Designing an antibody Fv against a DUF4911 domain-containing protein

Target, a DUF4911 domain-containing protein from Desulfovibrionaceae: MSRRAPRIPKAPPPPARSGRLYVLLAKADIARFRFLLEARDNLALFTVLDPHRAALKVVFPPDREAEVRAALAQIATEIPLCVVEPRLSSS

Starting Fv: VH: EVQLVESGGGLIQPGGSLRLSCSASEFTISSAPMTWVRQAPGKGLEWVSIIYKTGQTQYADSVKGRFSISRDDSRNTLYLQMNSLRAEDTAVYYCARTEIVEKDDQLLFAIDIWGQGTMVTVSS VL: QSALTQPPSASGSPGQSVTISCTGTRSNIGSSDEVSWYQQHPGKAPKLIISEVSKRPSGVPARFSGSKSGNRASLTVSGLQTEDEADYYCSSFDLSLSGEVFGTGTKVTVL

Structure prediction before any mutation:
Amino acid sequence: MSRRAPRIPKAPPPPARSGRLYVLLAKADIARFRFLLEARDNLALFTVLDPHRAALKVVFPPDREAEVRAALAQIATEIPLCVVEPRLSSS
Amino acid sequence: EVQLVESGGGLIQPGGSLRLSCSASEFTISSAPMTWVRQAPGKGLEWVSIIYKTGQTQYADSVKGRFSISRDDSRNTLYLQMNSLRAEDTAVYYCARTEIVEKDDQLLFAIDIWGQGTMVTVSS
Amino acid sequence: QSALTQPPSASGSPGQSVTISCTGTRSNIGSSDEVSWYQQHPGKAPKLIISEVSKRPSGVPARFSGSKSGNRASLTVSGLQTEDEADYYCSSFDLSLSGEVFGTGTKVTVL
Repeated sequence: MSRRAPRIPKAPPPPARSGRLYVLLAKADIARFRFLLEARDNLALFTVLDPHRAALKVVFPPDREAEVRAALAQIATEIPLCVVEPRLSSS
Repeated sequence: EVQLVESGGGLIQPGGSLRLSCSASEFTISSAPMTWVRQAPGKGLEWVSIIYKTGQTQYADSVKGRFSISRDDSRNTLYLQMNSLRAEDTAVYYCARTEIVEKDDQLLFAIDIWGQGTMVTVSS
Repeated sequence: QSALTQPPSASGSPGQSVTISCTGTRSNIGSSDEVSWYQQHPGKAPKLIISEVSKRPSGVPARFSGSKSGNRASLTVSGLQTEDEADYYCSSFDLSLSGEVFGTGTKVTVL
């Protein structure tokens, strides 16, 4: 039996997700990419998902996404890379 | 229904150039990565090129420097410019939409929509 | 350069199951869950039937299933129907080539 009265539970908000973008580049360029990204004052971190494909996951505070995209565009002028935006996997 | 329709194929001599077009209906070409795949007569499939949502591109080694992928968002059309054509470029060329999914720290590509194909024959 | 190896043909009677193998190496199927299967009827474009090793896109019948173990992926078509007669291609990402590779193709015949 469903209740008719509206009910809006006051659950705590889920933890904020980190912003993330994915980068494809040549394996040989990962070290240079790290150097160039680190020069930008702790703007973002990255992990290597696949060192052979050189797929990187770039992680940053969500409110800084525009800055991260601008930094990646600037880095792309120095080393070839592609920013990709996969669909989020749902369970 | 989402559809991709290729055009521009034909007979060309070695060394010639040809531009393929791909019109999309019921989706915006710039909203997803777009791919060209080719199939030589009686042979299997070969990936050719991709253009990502950002406009960045990648090419198979066999076509680098000769082929150029592009799109025109105002016409909702994808292109493949093919230069310095060779006999081994003879194939049906498919326009396709690529889906990229992140799962378990992997980027997984799949081609989820295919066009009908256009035949390119490179022969003297 | 390298293709994933598939048997050239497979056959079954209506209602039977057919399993197609796709044999790769540690540099592709053995290291990546990017395994897809495409169905291609004569004179038609390929159609995606399996991605992510085993995931069926919307609209693909449940009789199609995929799996992998080690360097080998498999597509099983259970409850074989006449419209399943087609060519089937697997695909994966190859770490050594840094690119997509396709299988050699299998023609499935429904007897």

The site centres on the target's strand and loop from L81 to S90, together with Y22 to A26 and the region from L49 to K57. Binder residues carry H: for the heavy chain or L: for the light chain, target residues have no prefix, and numbering is sequential along each chain. All structures and binding effects here are computed predictions, not experimental measurements.

Step 1. What does L:L95K in CDR-L3 do?

Result: Predicted affinity rises, and this variant becomes the parent, the best design so far. Lysine rests against H52 just as leucine did, so the contacts do not explain the gain.

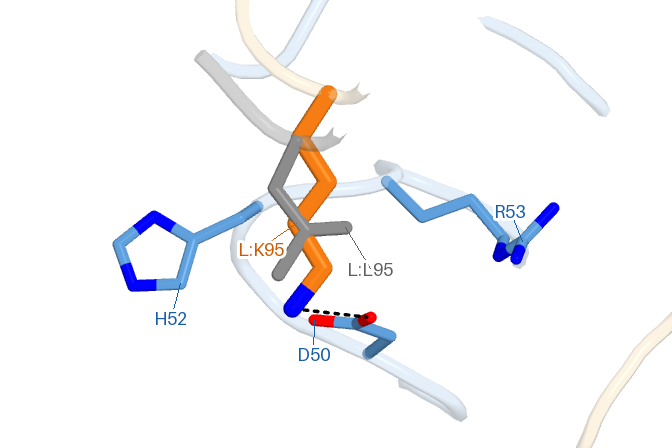
L:L95K near D50, H52 and R53, with the old side chain gray, the new one orange and target residues blue. Only one of the repeated predictions is pictured each time, with dashes for its possible hydrogen bonds; the description keeps to bonds found in a majority of the models.

Step 2. What happens with H:E99D in CDR-H3 plus L:K95F?

Result: The pair is predicted to boost binding, and both are kept. The shorter acid retains the salt bridge to R87 and also lies against it, while phenylalanine takes over the H52 contact. L:K55 loses a hydrogen bond to S90. An aromatic ring may suit histidine, but neither mutation is tested alone.

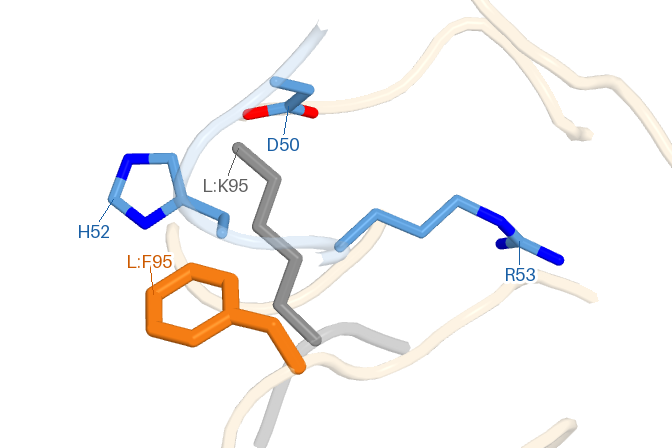
L:K95F beside D50, H52 and R53.

Step 3. How do H:D105E, H:L107K and H:F109T fare in CDR-H3?

Result: Predicted affinity falls sharply, so the parent stays. In the parent, H:D105 touches L49, H:L107 sits against Y22 and P86, and H:F109 meets R53. The variant cannot be placed reliably, leaving its contacts unknown. Putting a charge on the hydrophobic Y22 and P86 surface is one plausible cost.

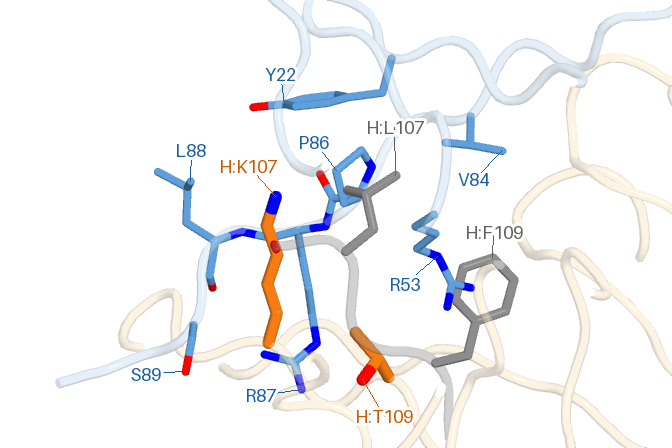
H:L107K and H:F109T overlaid on the parent's pose, near Y22, R53, V84 and P86.

Step 4. What about H:F109D and L:F95Y with L:E52L in CDR-L2?

Result: These are predicted to diminish binding greatly and are dropped. The original residues contact R53, H52 and S89 respectively, the last through a hydrogen bond that a leucine side chain cannot make. With no dependable model of the new complex, the cause remains uncertain.

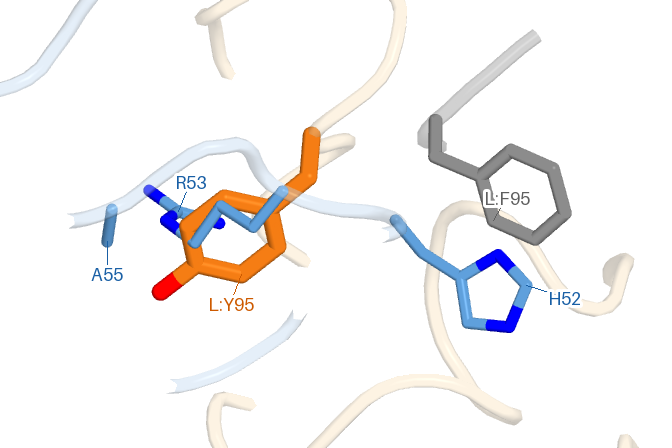
L:F95Y overlaid on the parent's pose, with H52, R53 and A55.

Step 5. What follows from H:T54A in CDR-H2, L:E34D in CDR-L1 and L:S98I in CDR-L3?

Result: Predicted affinity rises, and all three enter the parent. Alanine keeps the V83 contact, while the shortened L:D34 gives up the salt bridge to R53. Isoleucine reaches L25 and A26, where serine had no lasting contact. Elsewhere, H:D105 gains a salt bridge to K57 and H:L107 reaches V84, though H:Q56 loses its hydrogen bond to the L81 backbone. The added hydrophobic contact may outweigh the losses, but the credit belongs to the set.

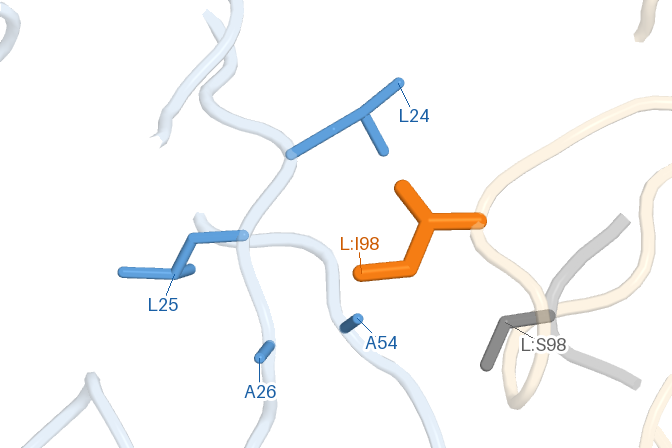
L:S98I with L24, L25, A26 and A54.

Step 6. Does H:E102R in CDR-H3 make a difference?

Result: Predicted affinity is about the same, and the parent stays. Arginine preserves the contacts with Y22 and P86 and the backbone hydrogen bonds to R87 and S89. It adds a hydrogen bond to Y22 but brings positive charge near R20, effects that may cancel.

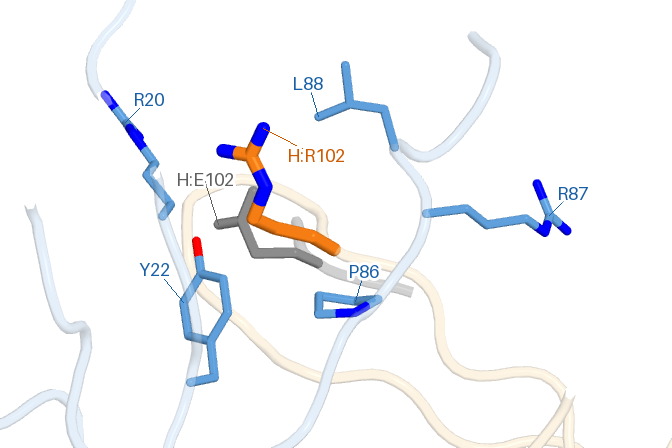
H:E102R among R20, Y22, P86 and R87.

Step 7. What do H:D99Y, H:D105W and H:Q106R do together in CDR-H3?

Result: Predicted affinity falls steeply, and none is kept. Tyrosine lies against R87 and tryptophan only grazes L49, so the salt bridges to R87 and K57 are gone, as is the H:E102 backbone bond to R87. Arginine forms a salt bridge with D50 where glutamine had no stable partner, apparently too little to compensate.

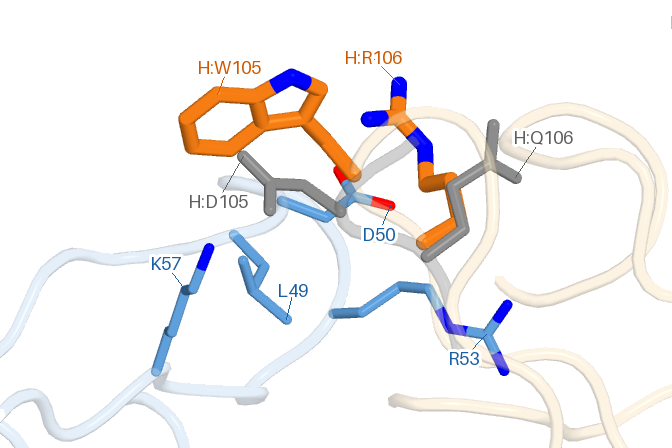
H:D105W and H:Q106R near L49, D50, R53 and K57.

Step 8. How does the design respond to H:Y52V in CDR-H2 with H:I100F and H:E102G in CDR-H3?

Result: Predicted binding holds roughly level, so the parent is retained. Valine keeps tyrosine's contact with C82 but not V84. Phenylalanine touches L24 and V84, whereas isoleucine touched V84 and P86 and bonded to the R87 backbone. Glycine loses Y22 and P86, and its backbone bonds go to E85 and R87 instead of R87 and S89. The loop seems able to pair with this stretch in a shifted register.

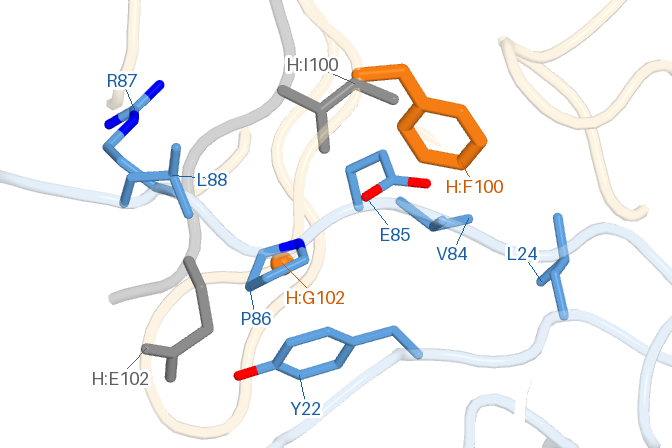
H:E102G and H:I100F with Y22, L24 and V84 through L88.

Step 9. What comes of H:D99L, L:F95I and L:I98F?

Result: The trio is predicted to diminish binding and is set aside. Leucine touches R87 without the salt bridge, and hydrogen bonds to the R87 and S90 backbones disappear. L:I95 meets H52 as well as R53, its predecessor's contact in this parent, and L:F98 adds A54 to L25 and A26. Touching more residues does not necessarily mean a better fit.

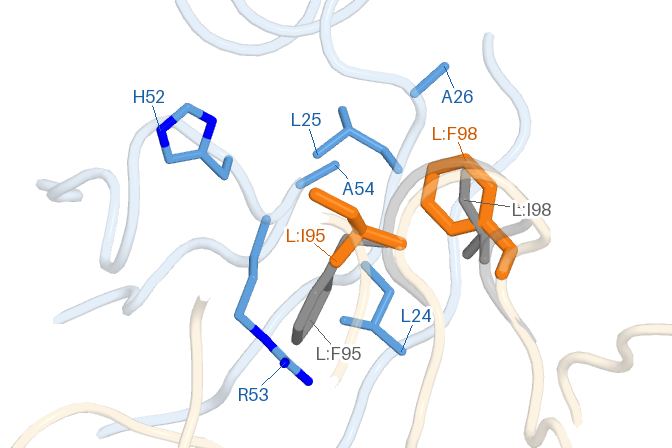
L:I98F and L:F95I near L25, A26, H52, R53 and A54.

Step 10. And H:Y52L with H:L107S?

Result: Predicted affinity falls a long way, and the parent stands. The variant has no trustworthy bound arrangement. In the parent, H:Y52 covers C82 and V84, and H:L107 covers Y22, V84 and P86. A small polar serine probably serves that patch poorly, consistent with step 3, although neither step isolates the position.

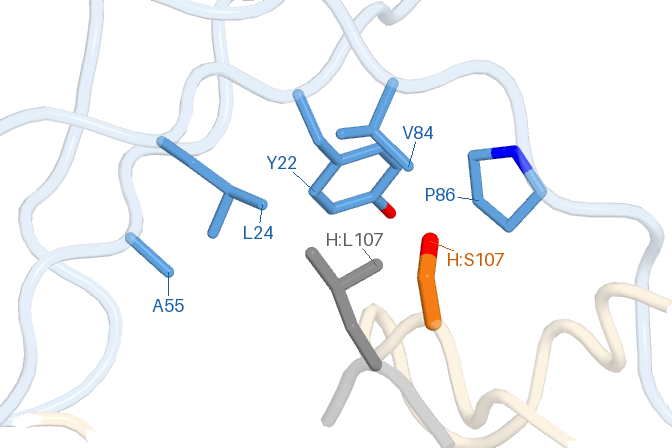
H:L107S overlaid on the parent's pose, with Y22, L24, V84 and P86.

Step 11. What is the effect of H:Y52N and H:K53R in CDR-H2?

Result: They are predicted to diminish binding substantially and are discarded. Asparagine trades the ring's contacts with C82 and V84 for a hydrogen bond to the V83 backbone. Arginine maintains lysine's salt bridge to E85, which makes the lost tyrosine the likelier cause.

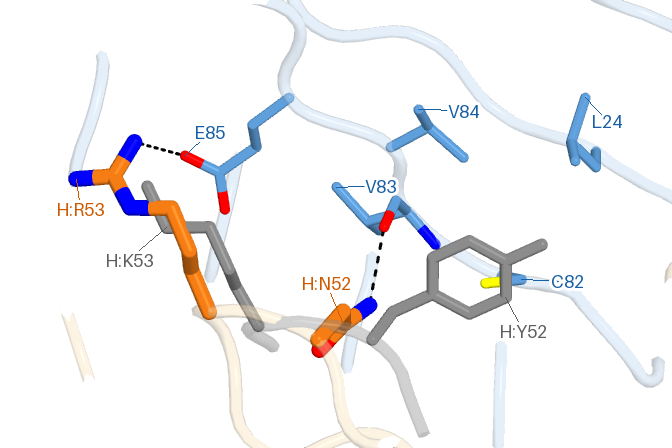
H:Y52N and H:K53R beside C82, V83, V84 and E85.

Step 12. How does H:V101L in CDR-H3 compare?

Result: Predicted affinity is essentially unchanged, and valine stays. Both side chains lie against R87 and S89, so the extra carbon appears to find nothing new.

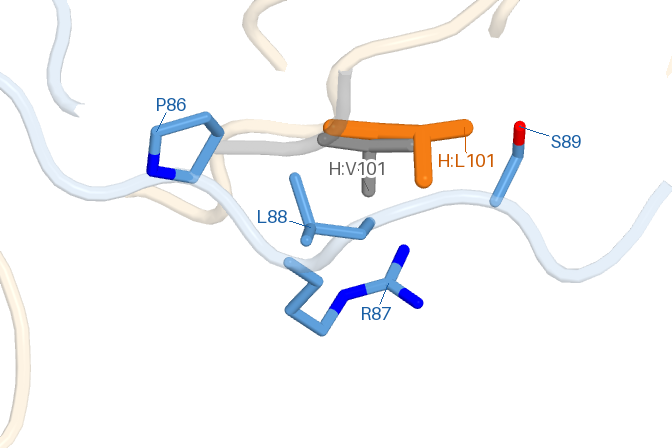
H:V101L alongside P86, R87, L88 and S89.

Step 13. What does H:D99Y do alone?

Result: Predicted binding is much the same, and the parent remains. Tyrosine replaces the salt bridge with packing against R87, and hydrogen bonds to the R87 and S90 backbones are lost. This bridge therefore looks replaceable, and the fall in step 7 probably involves H:D105W, H:Q106R or the combination.

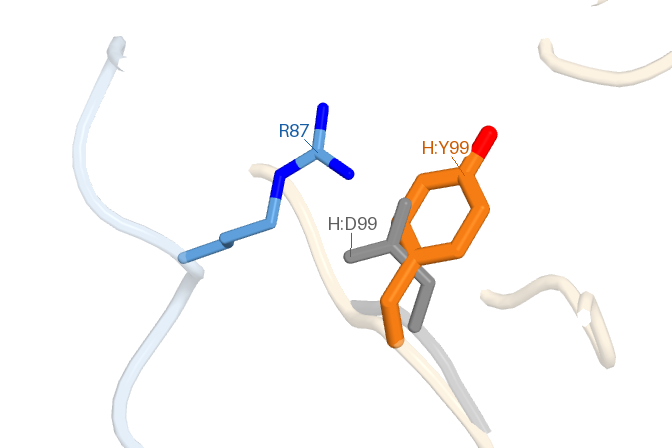
H:D99Y next to R87.

Step 14. What if H:Y52D is combined with L:F93P and L:F95Y in CDR-L3?

Result: Predicted affinity falls heavily, and none carries forward. Aspartate touches C82 and bonds to the V83 backbone but leaves V84, while H:Q56 loses its hold on C82 and V83. Proline contacts R53 where phenylalanine contacted L24, and L:Y95 adds H52 to R53. Removing two aromatic rings from hydrophobic surfaces may account for the loss.

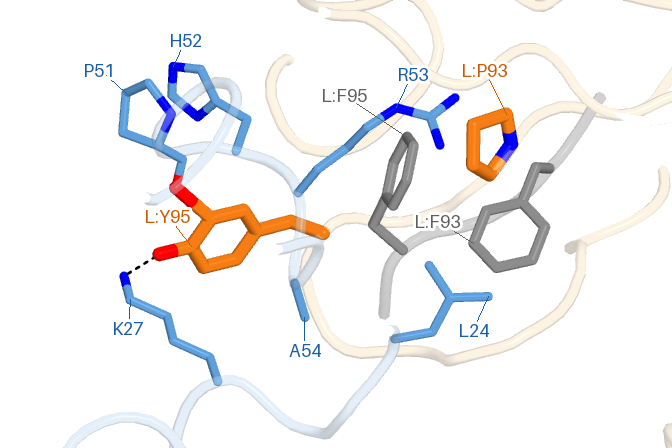
L:F95Y and L:F93P near L24, H52 and R53.

Step 15. Where do H:D99S and H:I100L lead?

Result: Predicted affinity falls, so the parent is kept. Serine offers R87 a hydrogen bond in place of the salt bridge. Leucine preserves isoleucine's contacts with V84, P86 and the R87 backbone, but H:L107 loses V84. Weaker pairing with R87 or altered packing could be responsible.

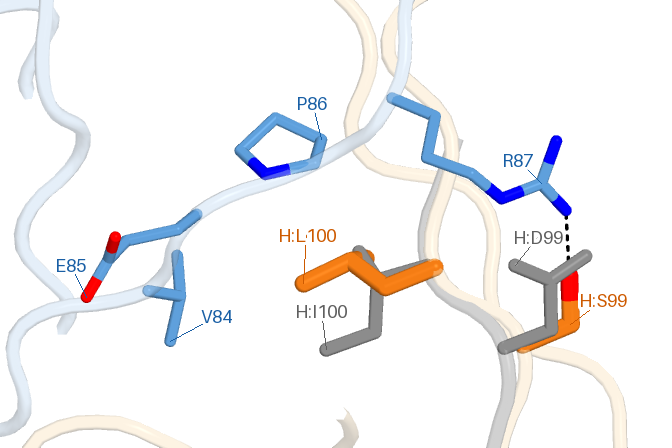
H:I100L and H:D99S with V84, E85, P86 and R87.

The best design overall comes from step 5. It carries H:T54A, H:E99D, L:E34D, L:L95F and L:S98I, has a confidently modelled interface, and is predicted to bind far better than the start.

Final Fv: VH: EVQLVESGGGLIQPGGSLRLSCSASEFTISSAPMTWVRQAPGKGLEWVSIIYKAGQTQYADSVKGRFSISRDDSRNTLYLQMNSLRAEDTAVYYCARTDIVEKDDQLLFAIDIWGQGTMVTVSS VL: QSALTQPPSASGSPGQSVTISCTGTRSNIGSSDDVSWYQQHPGKAPKLIISEVSKRPSGVPARFSGSKSGNRASLTVSGLQTEDEADYYCSSFDFSLIGEVFGTGTKVTVL

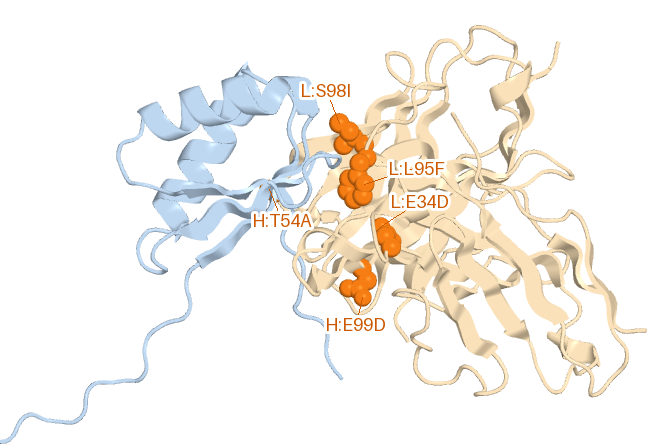
The final complex, with the target pale blue, the binder pale orange and side chains that differ from the start as orange spheres.

What does this target want from a binder? The predictions favor hydrophobic cover over Y22, C82, V84 and P86, supplied by H:Y52, H:I100 and H:L107, with the CDR-H3 backbone paired to the target around R87. In the light chain they favor nonpolar side chains: L:F93 on L24, L:F95 by H52 and R53, and L:I98 on L25 and A26. Complementary charges surround this core, pairing H:D105 with K57, H:K53 with E85 and H:D99 with R87, although tyrosine serves about as well at the last. H:V101 and H:E102 also tolerate change.

The changes to avoid are polar or charged replacements for H:L107 and H:F109, small polar residues at H:Y52, and a bulky replacement for H:D105. Each of these warnings is inferred from mutations made in combination.